The binder covers a surface of glycosyltransferase 6 domain-containing protein 1-like that is built mostly from loops and is rich in aromatic side chains. It is a 118-residue nanobody, and all three of its binding loops (CDRs) meet this surface. Every structure and outcome here is a computed prediction, not a measurement.

Target sequence: MPGTFVLFFLFHRFVDQYLQQFIQSANKHFMSGYNVIFYILMEDFSKLPPIELGPLRTFKLCIVLRQHVWKDLNYIYMRNLNIYILEHIQYEVDFLFSMTVNQIFKNNFGVEALGKSVAQLHAWWYFGHAKNFPYERSPNSAVFIPFGEGDFYYHGAIFGGTPYEVLAFIEEYKKGVQNDARSGFKSAYEHYLNKYLFINKPTKLLSPEYNWDPNFRPPPQIKHVKIEWQSKSI

Starting nanobody: QVQLVESGGGLVRPGGSLRLSCAASGSFLNLYSFGWYRQAPGKQRELVARIMPNGNTNYADSVKGRFTISRDNAKNAVYLQMNSLKPEDTAVYYCNALDRSIDGGNYWGQGTQVTVSS

Here is the predicted structure of the unmutated complex.
């Protein structure tokens, strides 16, 4: 029976405000009827809200330690995820998803989403033209995509696949960040993800239904929204 | 990190116009959506208008047809053109920048007062 996991990262000063809704909705909608392990990556376990899980659901807490003077949380979380996959997750599950906690499940997110390499189409860009996609356009960056090239723009809030394929992405991400750093460059996390997926095509594309912006009424092509984005009012 | 500075607020008569400006600074601003929110005394902060990096816009029903949000990526500026102003539009207006990526930035300006009165 395939196993899955969900990575929690985002707004760590607000993670306690998003995490409960995210987990409650995932408990109901994520891979219903299958064994699921929720890996929750947190910097501070005292922020963990009360969690009630149904059958076939467990969770594990993973400490995220900030060990660098760098303020790049994406790099820190990807390094920690890499370690947990190598040491634990690859022996426990056949498939995994990395997801941020600023989302809420609205409908079933099931085994139809599984694949060796799974990527999320970005709701803001899906109906647009690749010439306008906000890829890294500096030729000096490791993740440069020239104008005139591109196929899709992928959202960084969800990616997945087999442990092997996810590890391959994380290693290329780390290399890209290090190469840019040696040249004095830094790009956005989403740029490294998008370059990787442009070169290494995912085997599964998730429609914008799997990660929709609730500020917009869905057009007719978006019929059954699976996940909506969350944000807190200040 | 993103910093936002609003300007252009003031006192105007009913039926008049104002243009609010929001100067944004920081990295990767082309990945952010920008919005204008307002808060009247004793009320909750509400969305007025939002503009996505792809140019798509969203307006509150109460301002549709009267207000126009726009962005100038070369100047890193966001504007709210407010026409046909009503006393009900009186509020502090806040600029917001929102990134839905893995680290999820959500930044606010200090606000600018708009007063619509005779």
């Amino acid at each position: 029976m395939p196993g899955t996991f969900v990575l929690f990262f985002l707004f760590h000063r607000f993670v306690d405000q998003y995490l409960q809704q995210f987990i409650q909705s995932a408990n109901k909608h994520f891979m219903s009827g299958y064994n699921v392990i929720f890996y929750i990556l947190m910097e501070d376990f005292s922020k963990l809200p009360p969690i009630e899980l149904g059958p076939l659901r467990t969770f594990k807490l993973c400490i995220v330690l900030r060990q660098h003077v760098w303020k790049d949380l994406n790099y820190i979380y990807m390094r920690n995820l890499n370690i947990y996959i190598l040491e634990h997750i690859q022996y426990e599950v056949d498939f995994l998803f990395s997801m941020t906690v600023n989302q809420i499940f609205k409908n079933n997110f099931g085994v139809e989403a599984l694949g060796k390499s799974v990527a999320q189409l970005h709701a803001w860009w899906y109906f647009g033209h690749a010439k306008n996609f906000p890829y890294e356009r500096s030729p000096n960056s490791a993740v440069f995509i020239p104008f005139g090239e591109g196929d899709f723009y992928y959202h960084g809030a969800i990616f997945g696949g087999t442990p092997y394929e996810v590890l391959a992405f994380i290693e290329e991400y780390k290399k890209g960040v290090q190469n840019d750093a040696r040249s004095g460059f830094k790009s956005a996390y989403e740029h490294y993800l998008n370059k990787y997926l442009f070169i290494n095509k995912p085997t599964k594309l998730l429609s914008p239904e799997y990660n929709w912006d609730p500020n917009f009424r869905p057009p007719p092509q978006i019929k059954h929204v699976k996940i909506e984005w969350q944000s807190k009012s200040i | 990190q993103v910093q936002l500075v609003e300007s252009g607020g003031g006192l105007v008569r009913p039926g008049g116009s104002l243009r609010l400006s929001c100067a944004a600074s920081g990295s990767f601003l082309n990945l952010y959506s920008f919005g204008w929110y307002r808060q009247a005394p004793g009320k909750q902060r509400e969305l007025v208008a939002r503009i996505m990096p792809n140019g798509n816009t969203n307006y509150a029903d109460s301002v549709k047809g009267r207000f126009t949000i726009s962005r100038d990526n070369a100047k890193n500026a966001v504007y709210l053109q407010m026409n046909s102003l009503k006393p009900e539009d009186t509020a502090v207006y806040y600029c917001n920048a929102l990134d839905r990526s893995i680290d999820g930035g959500n930044y606010w300006g200090q606000g600018t007062q708009v007063t619509v009165s005779s």

Numbering runs sequentially along each chain, not by an antibody scheme, and residues belong to the binder unless marked as the target's. Each round makes one or two swaps in the template, the best design so far, and is judged against it.

## Round 1: S33->P

S33 in CDR1 rests against target W124. Binding to the target under S33->P is predicted to be impaired. Proline still meets that tryptophan, but the binder shifts and loses hydrogen bonds to target H155 and N74. The rigid ring may constrain the backbone unhelpfully.

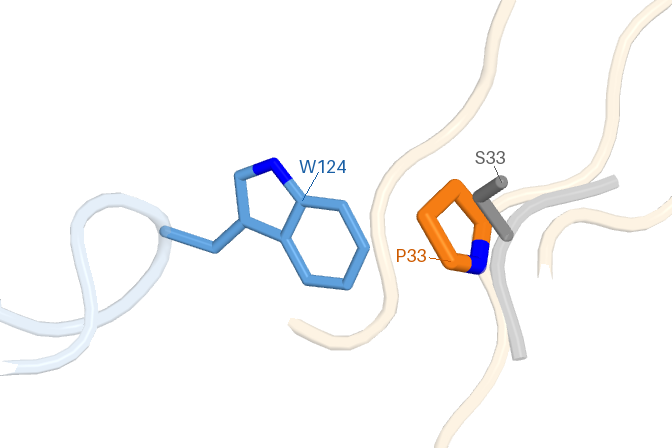
S33->P is shown beside target W124, with the old side chain gray, the new one orange and the target blue. Dashes in these pictures mark polar contacts in a single prediction; the text follows the consensus of the predictions, so the two can differ.

## Round 2: N30->E

N30 in CDR1 only grazes target P134. In the prediction, N30->E appears detrimental to binding. Glutamate merely brushes target P134 and H191, while D103 loses its hydrogen bond to target N74. The swap seems to add a charge without finding it a partner.

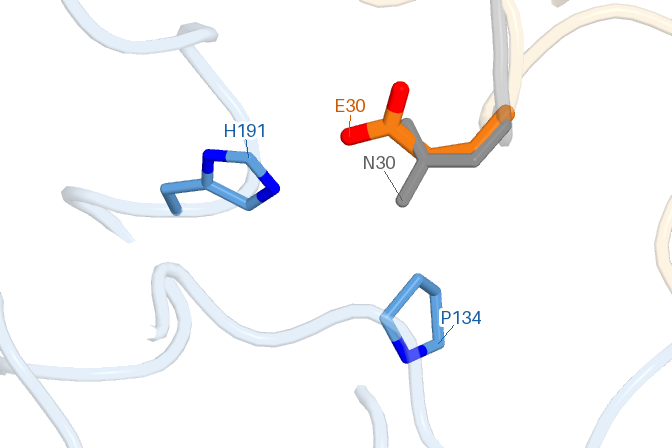
N30->E is shown with target P134 and H191.

## Round 3: T57->Y

T57 in CDR2 lightly touches target F216. According to the structural model, T57->Y increases binding to the target, so it enters the template. The tyrosine makes no lasting target contact. Elsewhere, L98 settles against target S231 and R100 lets go of target W124 and H155. These contacts do not readily explain the gain.

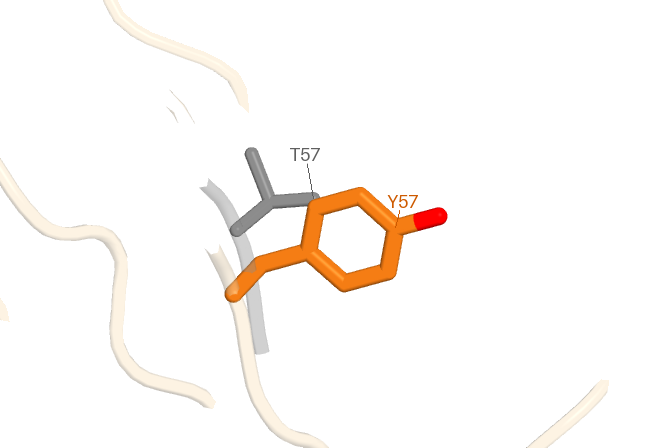
T57->Y is shown with no target residue near enough to draw.

## Round 4: N56->F and D103->F

N56 in CDR2 lies against target F216, and D103 in CDR3 now only skims target H12, R13 and N74. In the variant with N56->F and D103->F, the binder's predicted hold on the target is weaker. F56 keeps the same partner, F103 reaches target L10, L73, N74 and Y77, and L98 leaves target S231. Extra contact need not help, though neither swap can be blamed alone.

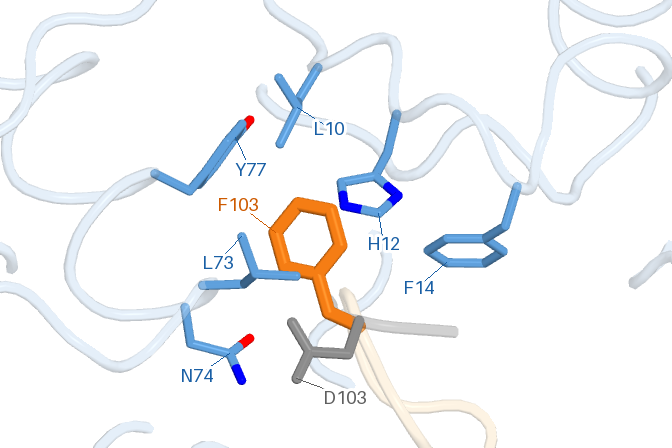
D103->F is shown with target L10, L73, N74 and Y77.

## Round 5: N54->F

N54 in CDR2 hydrogen-bonds to the backbone of target W124 and leans on target W124 and W125. Modelled binding under N54->F is impaired. The pose shifts, placing the ring against target W125, F127 and G128, and N56 parts from target F216. Phenylalanine cannot make the old hydrogen bond, and in this template its new contacts apparently fail to compensate.

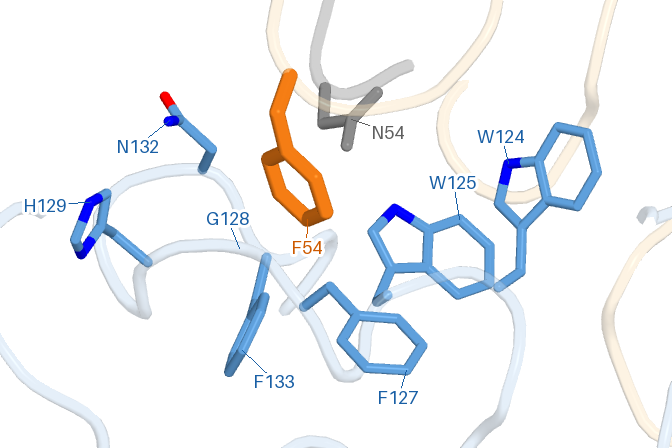
N54->F is shown near target W124, W125, F127 and G128, with the old binder laid onto the new pose.

## Round 6: L31->F

L31 in CDR1 sits on target P134. L31->F appears detrimental to predicted binding. The ring keeps that contact and adds target A188 and H191, while N54 stops packing against target W124. A larger residue here may sit uneasily with the present arrangement of CDR2.

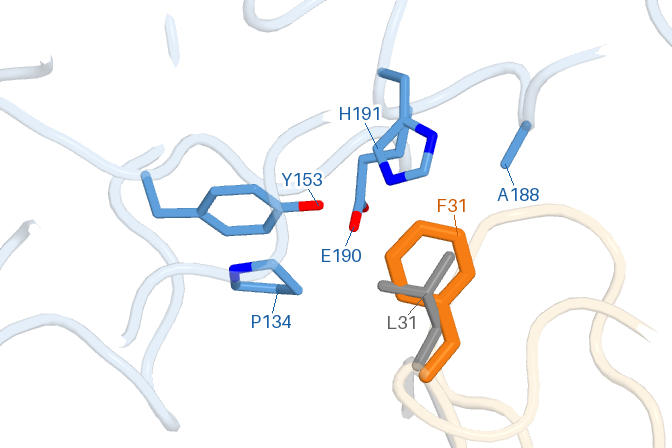
L31->F is shown with target P134, A188 and H191.

## Round 7: L31->W

L31->W replaces the same leucine, on target P134, with tryptophan. According to the structural model, this greatly decreases binding to the target. No reliable pose emerges, so new contacts cannot be assigned. The double ring may simply be too bulky.

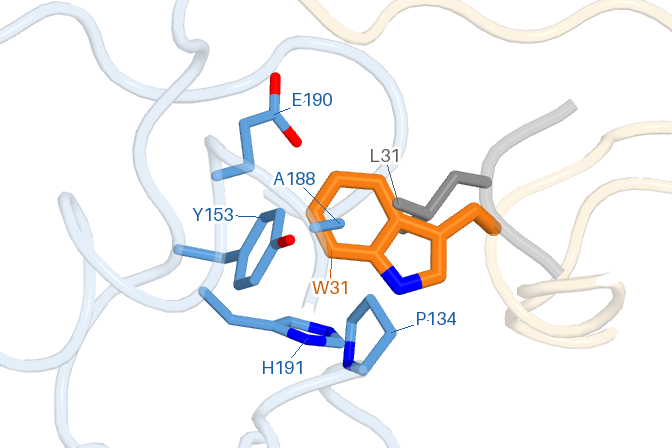
L31->W is shown with target P134, Y153, A188 and H191.

## Round 8: D103->N and Y107->R

In CDR3, D103 skims target H12, R13 and N74, and Y107 grazes target R13. With D103->N and Y107->R, the binder's computed hold on the target is weaker. N103 meets target L10 and L73, R107 finds no steady partner, and L98 slips off target S231. Making the loop more positive near a target arginine may be unfavorable, but the two effects cannot be separated.

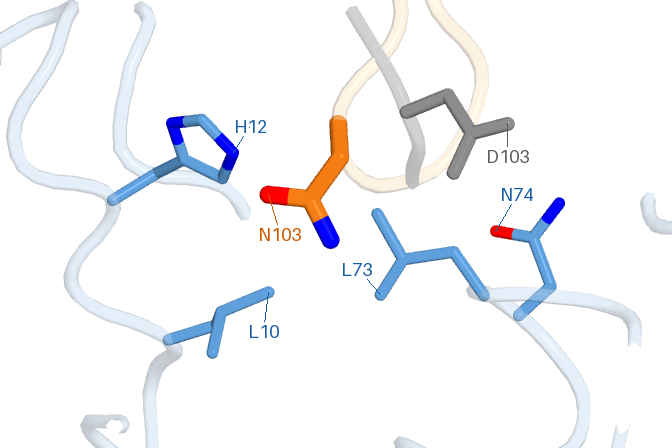
D103->N is shown with target L10, H12, L73 and N74.

## Round 9: S33->N

S33->N lengthens the side chain resting on target W124. Binding under this swap is expected to be impaired. Asparagine touches the same tryptophan and nothing changes elsewhere, so the contacts offer no explanation. Since proline also loses, serine's small size may matter.

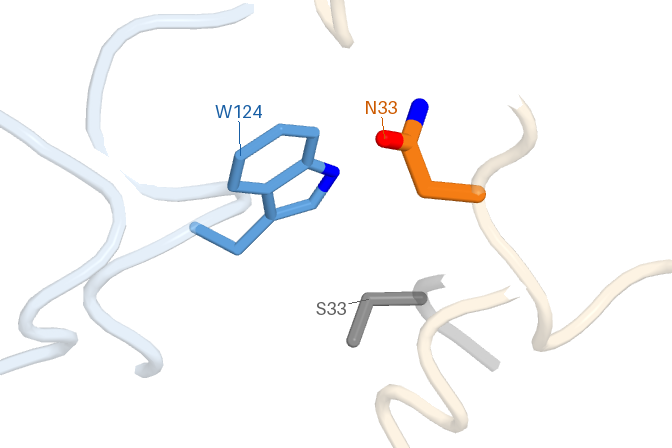
S33->N is shown beside target W124.

## Round 10: N54->S

N54->S shortens the residue that touches target W124 and W125 and hydrogen-bonds to the former's backbone. The swap appears inconsequential for predicted binding, and the template keeps N54. Serine retains the hydrogen bond and the contact with target W125, which suggests that either small polar residue can do this job.

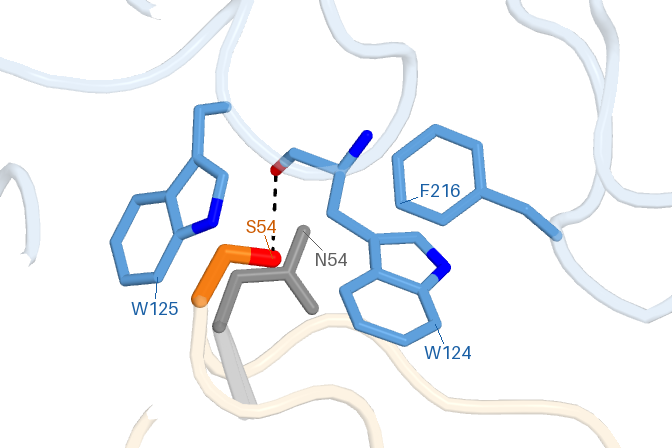
N54->S is shown with target W124, W125 and F216.

## Round 11: L31->I

L31->I changes the shape, but not the size, of the residue on target P134. According to the structural model, it sharply decreases binding. Isoleucine keeps that contact, but F28 loses target H191. Branching closer to the backbone may disturb how CDR1 lies.

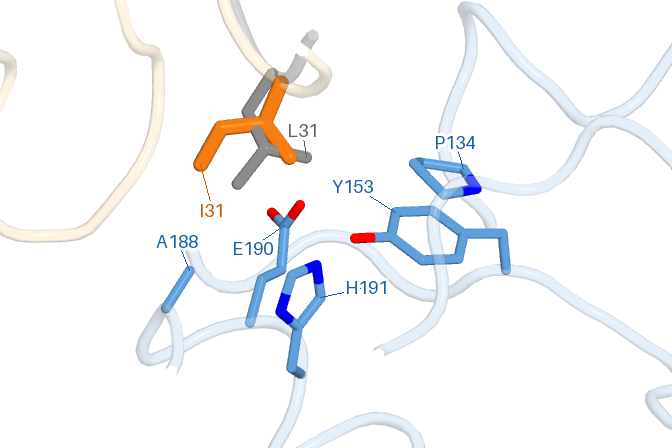
L31->I is shown with target P134, A188 and H191.

## Round 12: F28->I

F28 in CDR1 spans target S187, A188 and H191. In the F28->I variant, the binder's modelled hold on the target is far weaker. Of those three partners, isoleucine keeps only target A188. A broad, flat ring probably covers this patch in a way that a short branched chain cannot.

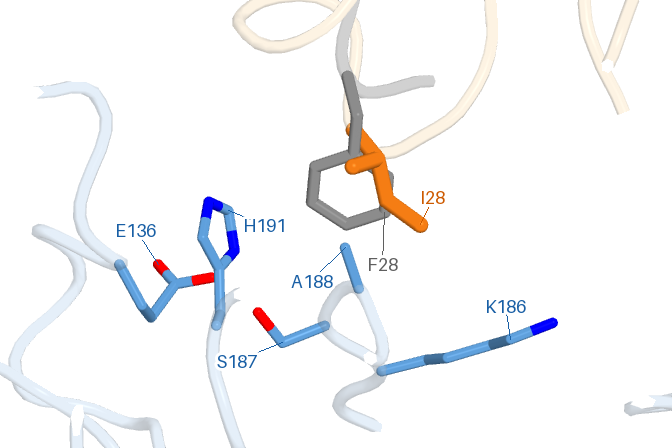
F28->I is shown with target S187, A188 and H191.

## Round 13: L31->F and N54->F

L31 sits on target P134, while N54 touches target W124 and W125 and bonds to the former's backbone. Predicted binding under L31->F and N54->F together is improved, and both join the template.

The binder shifts, with F31 on target P134, A188 and H191, and F54 on target W125, F127 and G128. R100 gains contact with target W124 and W125, and its backbone hydrogen-bonds to target H122. Each swap loses alone on the same template, so the benefit belongs to the pair, perhaps because the new pose accommodates both rings.

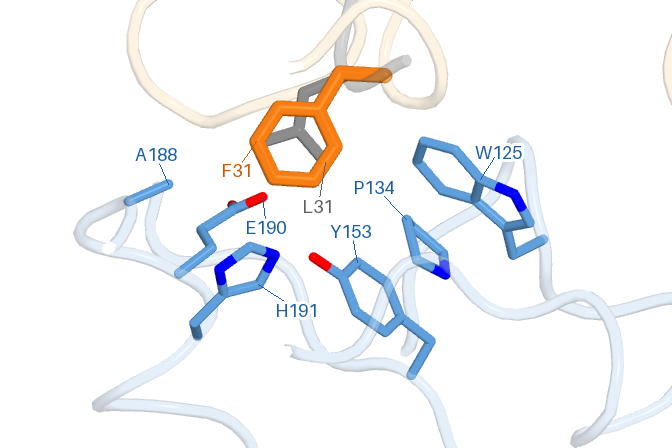
L31->F is shown with target W125, P134, A188 and H191.

## Round 14: I102->A

I102 in CDR3 nestles among target T100, G156, A157, Y189 and E190, its backbone hydrogen-bonded to the last. I102->A appears beneficial to computed binding and is carried forward. Alanine keeps that bond and still meets target G156, A157 and Y189. N30 gains target P134 and P53 gains target F216, although G104 loses a backbone hydrogen bond to target K232. Less bulk here may let the other loops seat more closely.

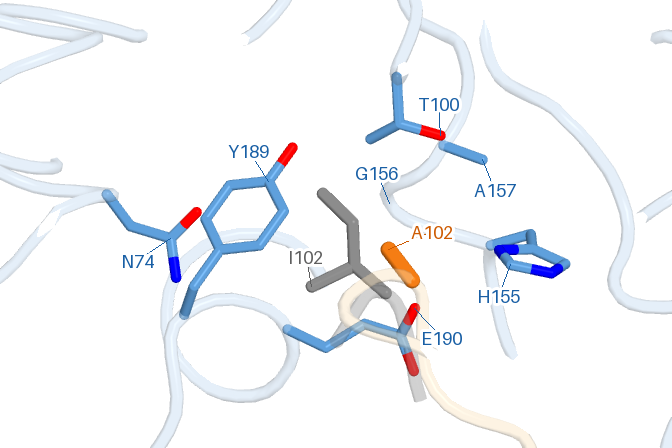
I102->A is shown with target T100, G156, A157, Y189 and E190.

## Round 15: L98->I

L98 in CDR3 now only brushes target N215 and S231. According to the structural model, L98->I increases binding, and the template adopts it. Isoleucine presses against target W229, G104 regains its backbone bond to target K232, and N106 hydrogen-bonds to target S231. The different branching likely fits the tryptophan and helps align CDR3 with the neighboring target loop.

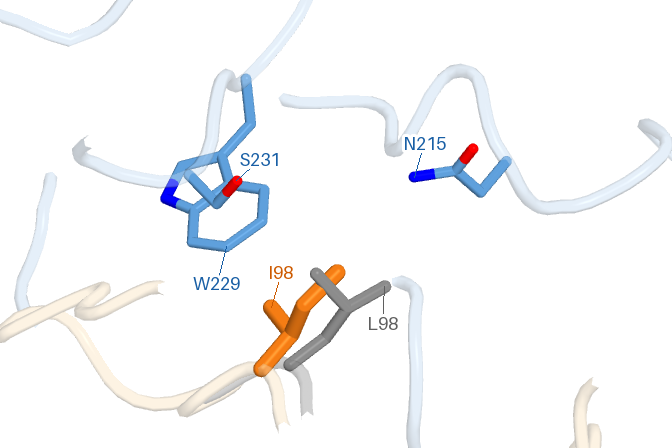
L98->I is shown with target N215, W229 and S231.

## Round 16: G104->L

G104 in CDR3 pairs backbone to backbone with target K232. In the G104->L variant, the binder's predicted hold on the target is much weaker. The pose is too uncertain to reveal contacts. The loop may need glycine's flexibility or lack room for leucine.

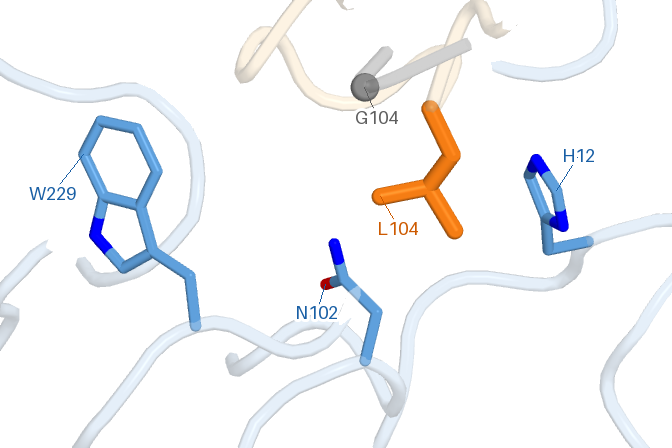
G104->L is shown with target H12, N102 and W229.

## What the predictions favor

The best design carries L31->F, N54->F, T57->Y, L98->I and I102->A. Its interface is modelled with confidence, and it is predicted to bind far better than the starting nanobody.

Final nanobody: QVQLVESGGGLVRPGGSLRLSCAASGSFLNFYSFGWYRQAPGKQRELVARIMPFGNYNYADSVKGRFTISRDNAKNAVYLQMNSLKPEDTAVYYCNAIDRSADGGNYWGQGTQVTVSS

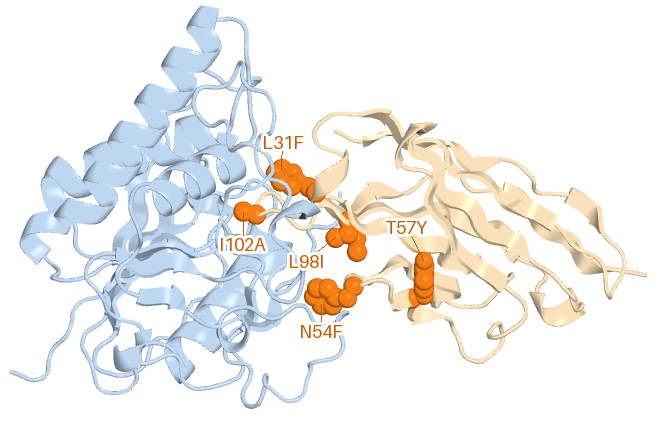
The final complex shows the target in pale blue and the binder in pale orange, with changed side chains as orange spheres.

In CDR1, the predictions favor phenylalanines at 28 and 31, covering target P134, S187, A188 and H191. F31 helps only alongside F54, which lies on target F127 and G128. With leucine at 31, position 54 prefers a small hydrogen-bonding residue. S33, M52 and P53 gather around target W124, and tyrosine is favored at 57 for unclear reasons.

In CDR3, they favor isoleucine at 98 against target W229, a small alanine at 102, and glycine at 104 beside target K232. R100, never swapped, looks central: it touches target W124, W125 and W229 and forms a salt bridge with target D213.

The predictions argue against isoleucine at 28 or 31, tryptophan at 31 and leucine at 104 most strongly. They also disfavor glutamate at 30, proline or asparagine at 33, and both tested pairs that replace D103, which hydrogen-bonds to target N74 in the final model.